User: The target is a universal stress protein from Bacillota, possibly just one domain of it. I'm starting from a 94-residue minibinder.

Target: MAFHYQTILVAVDGSTESELALKKAFKMAKLEEAKLVISYIIDNRPSATIEQYDRTIVEQTEKYGQEMLITYKKDAEEAGILDVEIALDYGSPKIKIPRDIADKYQADLIIAGATGINAVERLFIGSVSENIARRAKCDVLIVRKQH

Starting binder: DDDDDVNYYLALKGGEERLEALLKSGKLKPVPVDEDDEDGKFVAPLARILFGPPKPNAKLKAYLLKLVDEDENAEAYYFKLEDEDEPKYVFVFV

The two are predicted to dock like this:
């Protein structure tokens, strides 16, 4: 039996494992008839003050993130998910996702891909995913491709 | 083979009551895991990653769960960290 989630948050970053997490999120959101929130966090270390050449890089990164999220939203809608929202934000993903974004949308499940996996440590989970699991107040599903 | 080898690690936030409700659903069949098994030797590292270091007297037990959902017959491991205050649970779907 499913765990009866009402709002599922999936964290993406364009990596192969985050796309596997997104695919799982589609299946679960459809099965649970849940709202799906697709989030991408830009980890920018610069302050709010942006130099001219830094501004160009920031604008390109924002455009990439926005275009990626719009594409994923379209994919979710084509998969039959009725309530889909995208969230682009700045900061530390390992803090923003389990706290700010999850609280804003009142997520009761966060889905994320594992990162930094190698064959020697088959259960290794990357720093972002580890912190999401530790910090979240809701359930966390980590999706990892084995080698 | 690599495309078919996707694992799901579910960190279930909740106490014993939530686990009992899950087990009473009839969709889970717990089978104890020997710590000497290949899967068993990763139990403590995974629990430490997902829930942080256990208290000194905590006992970690692992079980293989058969989870049947609408898409497929899924198999999972569940880990119970028994400590003095509150047990913690994590599920790993394979």
């Amino acid at each position: 039996m499913a765990f009866h989630y009402q709002t599922i948050l999936v964290a993406v970053d364009g990596s192969t494992e985050s796309e596997l997490a997104l695919k799982k999120a589609f299946k679960m959101a459809k099965l649970e008839e849940a709202k799906l929130v697709i989030s991408y966090i830009i980890d920018n270390r610069p302050s709010a003050t942006i130099e001219q050449y830094d501004r160009t890089i920031v604008e390109q990164t924002e455009k990439y993130g926005q275009e990626m999220l719009i594409t994923y939203k379209k994919d979710a809608e084509e998969a039959g998910i009725l309530d889909v929202e995208i969230a682009l934000d700045y900061g530390s993903p390992k803090i923003k996702i389990p706290r700010d974004i999850a609280d804003k949308y009142q997520a009761d499940l966060i889905i994320a891909g594992a990162t930094g996996i190698n064959a020697v440590e088959r259960l290794f989970i990357g720093s972002v995913s580890e912190n999401i699991a530790r910090r979240a107040k809701c359930d966390v599903l980590i999706v990892r491709k084995q080698h | 083979d690599d495309d078919d080898d996707v694992n799901y690690y579910l960190a279930l936030k909740g106490g014993e009551e939530r686990l009992e409700a899950l087990l009473k659903s009839g969709k889970l069949k717990p089978v104890p895991v020997d710590e000497d098994d290949e899967d068993g030797k990763f139990v403590a590292p995974l629990a430490r990653i997902l829930f942080g270091p256990p208290k000194p007297n905590a006992k970690l037990k692992a079980y293989l769960l058969k989870l049947v959902d609408e898409d497929e017959n899924a198999e999972a491991y569940y880990f119970k960290l028994e400590d003095e205050d509150e047990p913690k649970y994590v599920f790993v779907f394979v």

Where is the site?

Advisor: The binder's first strand pairs with the target's strand running from Asp139 to Lys145, flanked by target helices and loops. All structures and binding outcomes here are computed, not measured.

User: Binder Val6, in that first strand, touches target Leu20. V6E: keep or toss, binding-wise?

Advisor: Toss; predicted binding worsens. No reliable pose emerges, probably because a charged carboxylate is a poor partner for leucine.

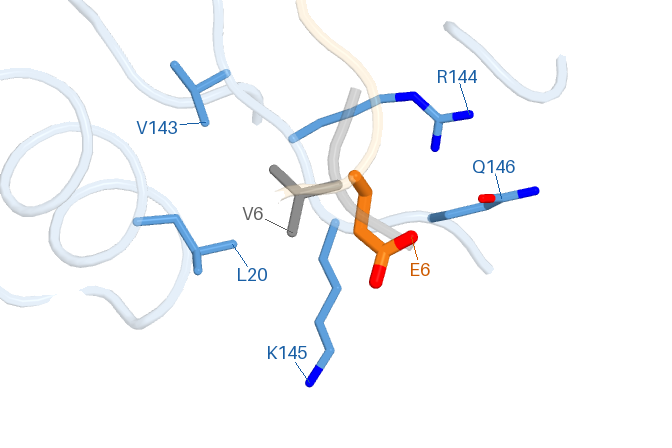
V6E near target Leu20 and Val143, with the old side chain gray, the new one orange and target residues blue. The close-ups each come from a single predicted structure, whose polar contacts are dashed; the text counts only contacts that most of the models share.

User: Next come Y9R, L12Y and L46F. Binder Tyr9 lies against target Ile125, Ile142 and Arg144, Leu12 meets target Phe3, and Leu46 grazes target Ile125. Is weaker binding predicted?

Advisor: Yes, much weaker binding is predicted, with no dependable pose. Arginine may dislike those isoleucines and repel target Arg144, though any of the substitutions could be responsible.

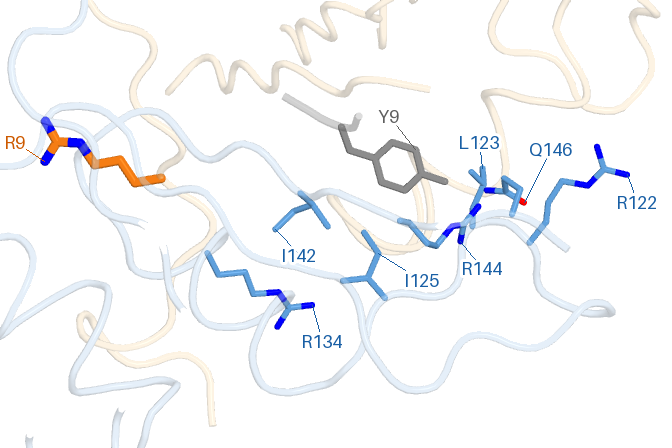
Y9R, overlaid on the earlier pose, near target Ile125, Ile142 and Arg144.

User: Binder Asn7 pairs with target Arg144's backbone, Leu10 touches target Phe3 and Leu141, and Lys13 hydrogen-bonds to target Ala133's backbone. Before I order N7D, L10G and K13I together, do they hurt?

Advisor: Yes, predicted binding suffers, and the pose is uncertain. Glycine removes a hydrophobic side chain and may loosen the strand, while isoleucine lacks lysine's hydrogen-bonding tip.

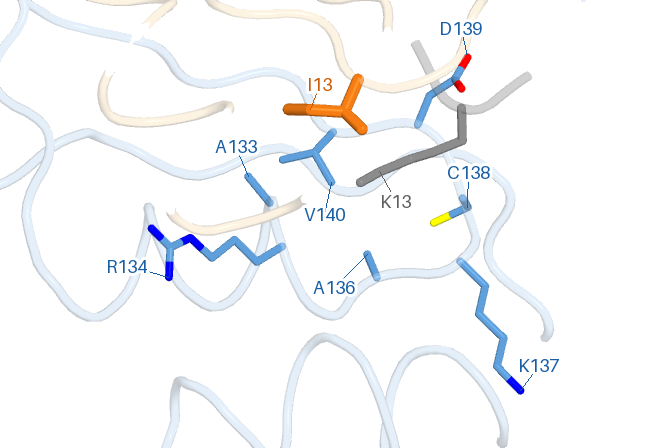
K13I, overlaid on the earlier pose, near target Ala133, Lys137 and Asp139.

User: Rank Y9E plus R48N against the best design so far. Binder Tyr9 touches the target's isoleucines, and Arg48's backbone hydrogen-bonds to target Arg134.

Advisor: The reference, still the starting design, is predicted to bind more strongly. The candidate has no trustworthy pose. Either charge at position 9 may suit those isoleucines poorly, but neither is tested alone.

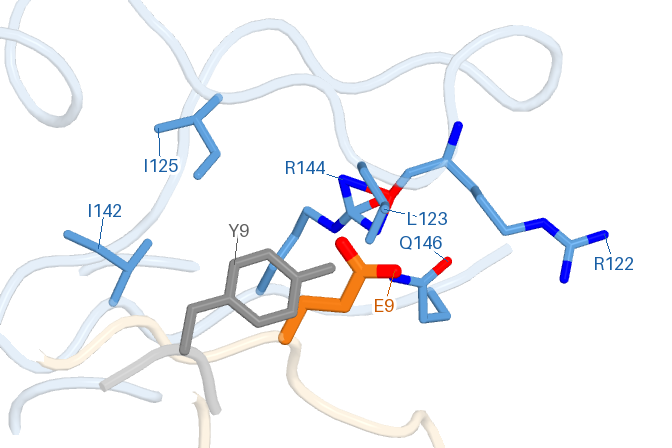
Y9E, overlaid on the earlier pose, near target Ile125, Ile142 and Arg144.

User: Binder Asn7 contacts target Arg144 and Gln146; Pro45, in the second helix, has no steady partner. Rate N7E with P45E: helps, hurts, or neutral?

Advisor: Helps, by prediction, so both carry forward. Binder Glu7 keeps the backbone pairing and adds a hydrogen bond to target Gln146, while Glu45 brushes target Leu123. Longer reach at 7 or a more regular helix without proline could explain it.

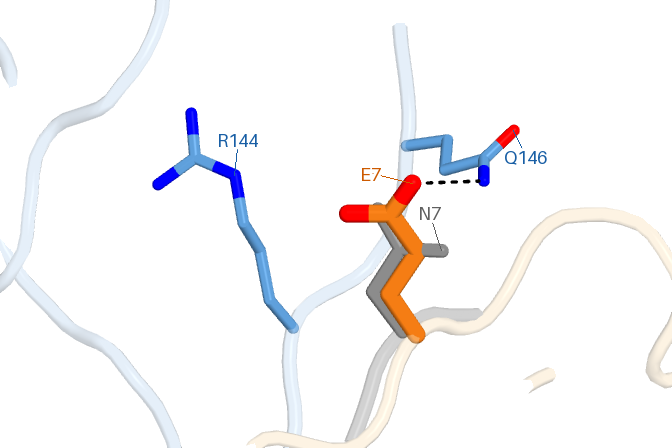
N7E beside target Arg144 and Gln146.

User: Binder Asp5 now forms a salt bridge with target Lys145, Lys13's backbone bonds to target Asp139, and Leu46 touches target Leu123. D5N, K13P and L46F: keep or toss?

Advisor: Toss; modelled binding worsens sharply, leaving no convincing pose. Proline is a natural suspect, since it cannot donate a backbone hydrogen bond, but it isn't isolated.

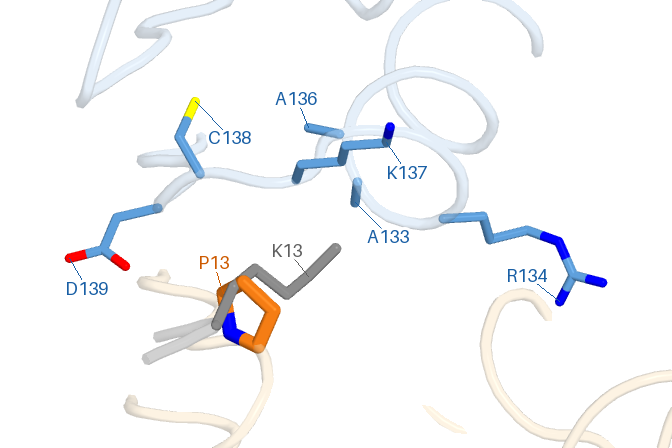
K13P near target Lys137, Cys138 and Asp139.

User: Binder Tyr8 touches target Lys24 and Val143, Ala11 pairs with target Val140, and Val94 has no lasting contact. Would one anticipate Y8E, A11T and V94P to weaken predicted binding?

Advisor: No; better binding is predicted, and all three stay. Binder Glu8 forms a salt bridge with target Lys24, Thr11 adds a hydrogen bond to target Val140's backbone, and Pro94 stays clear. These polar gains plausibly outweigh losses elsewhere.

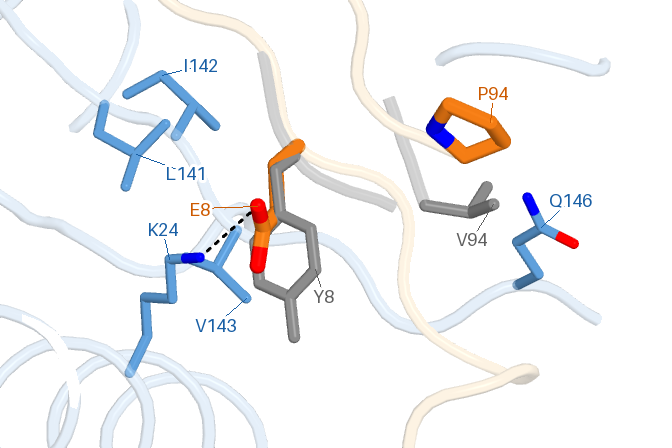
Y8E and V94P, with target Lys24, Val143 and Gln146.

User: Binder Asp5 currently pairs with target Gln146 through the backbone, and Phe79 has no regular target contact. Before I order D5N with F79V, does it hurt?

Advisor: No, it's predicted to help, so both are retained. Binder Asn5 keeps that pairing and Val79 gains no partner, so the contacts don't explain the improvement. D5N's earlier setback may have come from its companions.

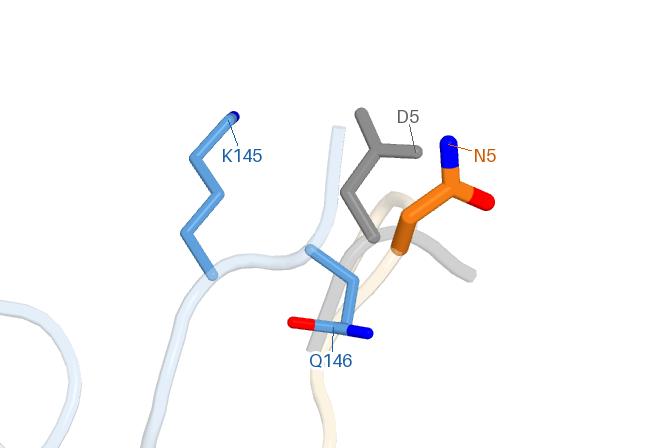
D5N beside target Lys145 and Gln146.

User: Binder Leu46 only skims target Ile125. Rank L46I against the best design so far.

Advisor: The candidate appears stronger in the prediction and takes over. Binder Ile46 skims the same residue, and Glu7 loses its packing against target Gln146. The benefit belongs to this substitution, but the contacts offer no reason.

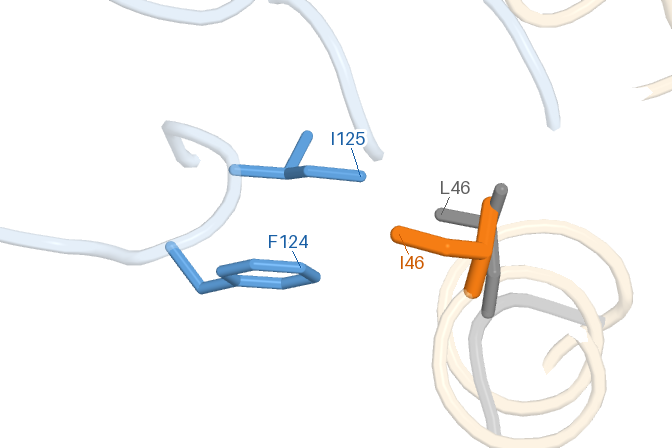
L46I near target Phe124 and Ile125.

User: Binder Ser25, in the first helix, makes no consistent target contact. How do you rate S25A?

Advisor: It hurts predicted binding badly. Ala25 gains nothing, while binder Lys13 loses a hydrogen bond to target Ala136 and Phe93 leaves target Met1. The hydroxyl may help position the binder indirectly.

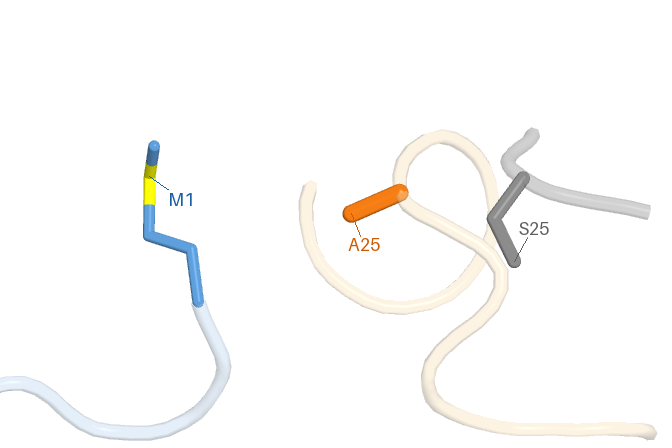
S25A near target Met1.

User: Binder Leu10 touches target Phe3 and Leu141, Ile46 grazes target Ile125, and Ile49 meets target Ile125 and Glu130. L10Y, I46V and I49V: keep or toss?

Advisor: Toss; computed binding is far worse. Binder Val49 keeps its contacts and Val46 reaches target Leu123, but Tyr10 loses target Phe3, Tyr9 loses Ile125, and Leu50 loses Ala133. The hydrophobic fit seems to loosen, with no single culprit established.

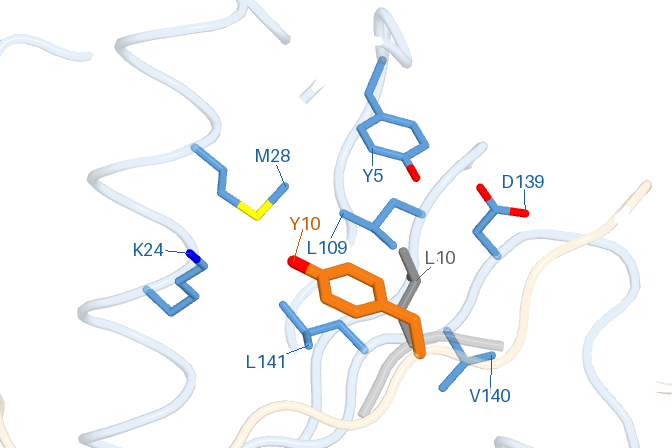
L10Y near target Tyr5, Leu109 and Leu141.

User: Binder Val6 rests against target Leu20 and Val143, and Gly52 lightly touches target Arg134. Is weaker binding expected from V6H with G52D?

Advisor: Yes, far weaker binding is expected, without a credible pose. Like glutamate, histidine may be too polar or large at 6, although losing glycine could also strain the binder's loop.

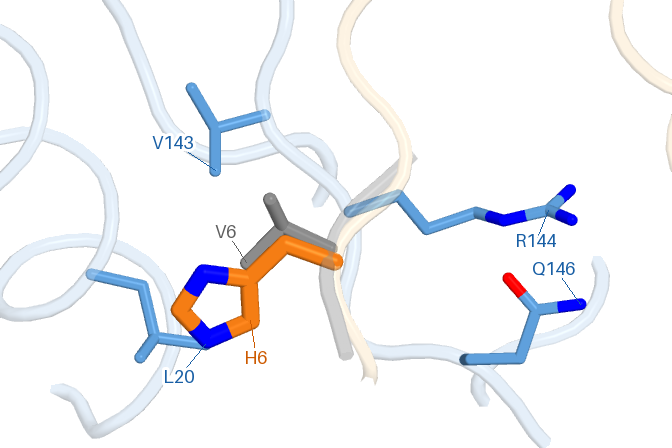
V6H near target Leu20 and Val143.

User: Binder Ala44, Val68 and Tyr78 all lack steady target contacts. Before I order A44L, V68I and Y78L, do they hurt?

Advisor: No, they help in the model and carry forward. None gains a partner, but binder Leu22 now meets target Phe3, Ser25 hydrogen-bonds to target Ala2's backbone, and Glu7 nestles against target Arg144. Repacking within the binder may be responsible.

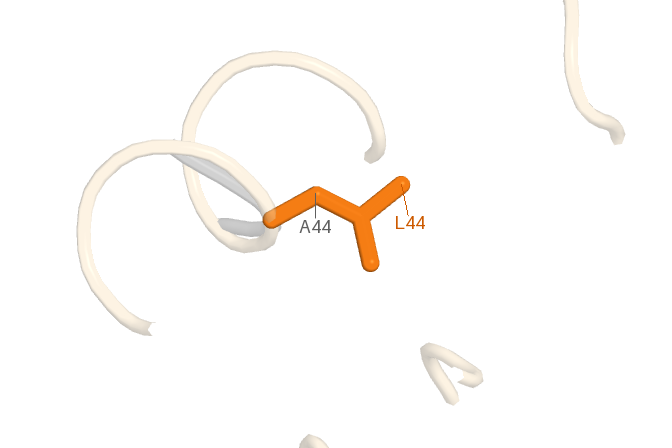
A44L, with no target residue close enough to draw.

User: Binder Tyr9 lies against target Ile125, Ile142 and Arg144, and Leu50 against target Ile125 and Ala133. Rank Y9F plus L50R against the best design so far.

Advisor: The reference is predicted to bind much more strongly; the candidate finds no reliable pose. Arginine probably forces charge into a hydrophobic patch, though tyrosine's lost hydroxyl could matter too.

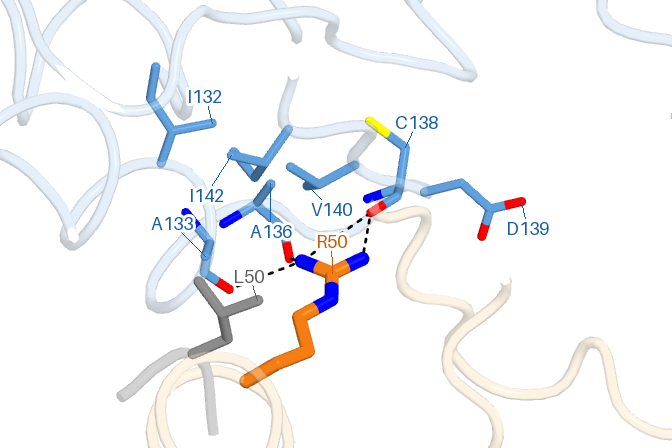
L50R near target Ile132, Ala133 and Ile142.

User: Binder Asn5 pairs with target Gln146, Glu8 forms a salt bridge with target Lys24, and Phe91 touches target Met1. Rate N5Y, E8D and F91Y together.

Advisor: They hurt considerably in the prediction, and the pose is unresolved. The shorter aspartate may not reach target Lys24, or either tyrosine may fit poorly.

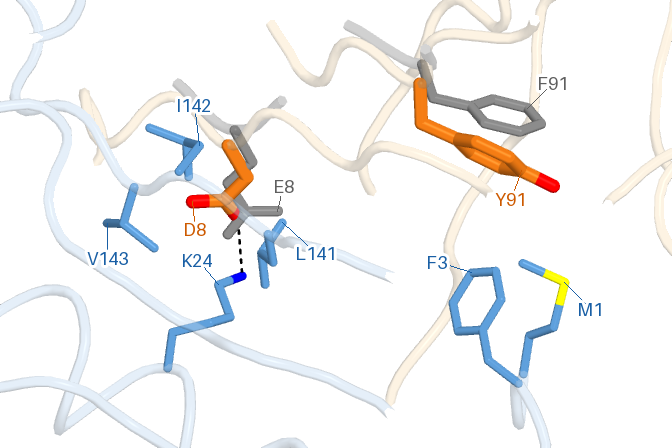
E8D and F91Y, with target Met1, Phe3 and Lys24.

User: Binder Asp3 forms a salt bridge with target Lys23, Arg48 brushes target Arg134, and Phe91 touches target Met1. D3F, R48F and F91W: keep or toss?

Advisor: Toss; predicted binding falls steeply, with no dependable pose. Phenylalanine cannot keep the salt bridge, and the added rings may crowd their surroundings, but their effects can't be separated.

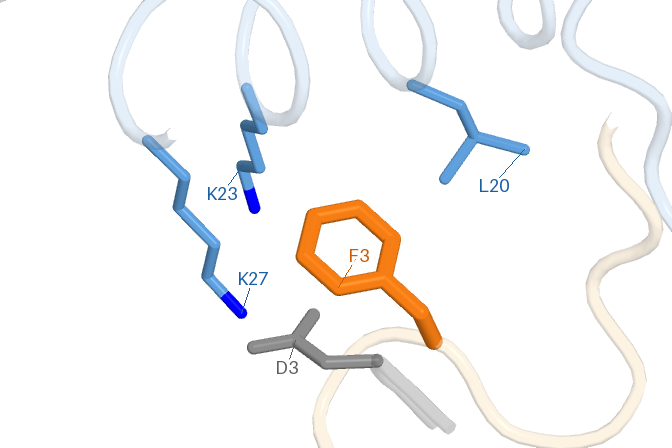
D3F near target Leu20, Lys23 and Lys27.

User: Which design is best overall?

Advisor: The one combining D5N, N7E, Y8E, A11T, A44L, P45E, L46I, V68I, Y78L, F79V and V94P. It has a confidently modelled interface and is predicted to bind far better than the start.

Final binder: DDDDNVEEYLTLKGGEERLEALLKSGKLKPVPVDEDDEDGKFVLEIARILFGPPKPNAKLKAYLLKLIDEDENAEAYLVKLEDEDEPKYVFVFP

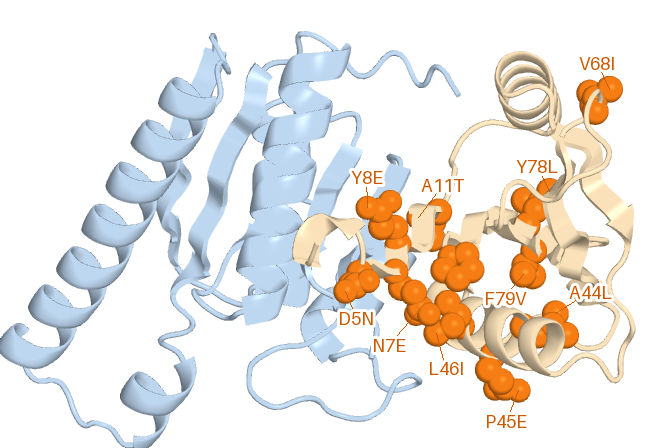
The final complex, target pale blue and binder pale orange, with side chains that differ from the start as orange spheres.

User: So what does this target want from a binder?

Advisor: The predictions favor a strand whose backbone pairs with target Val140, Ile142 and Arg144 through binder Thr11, Tyr9 and Glu7. Its packing side chains are nonpolar or aromatic: Val6 against target Leu20 and Val143, Tyr9 against Ile125 and Ile142, and Leu10 against Phe3 and Leu141. Binder Ile46, Ile49 and Leu50 cover target Leu123, Ile125 and Ala133, while Leu22, Phe91 and Phe93 surround target Met1.

Around that core, they favor complementary charges: binder Asp3, Glu7, Glu8 and Arg18 meet target Lys23, Arg122, Lys24 and Asp139, respectively.

The clearest things to avoid are glutamate at binder position 6 and alanine in place of Ser25. Charge at 9 or 50, glycine or tyrosine at 10, replacing Lys13 and larger rings at 91 also look unfavorable, though that evidence comes only from combined substitutions.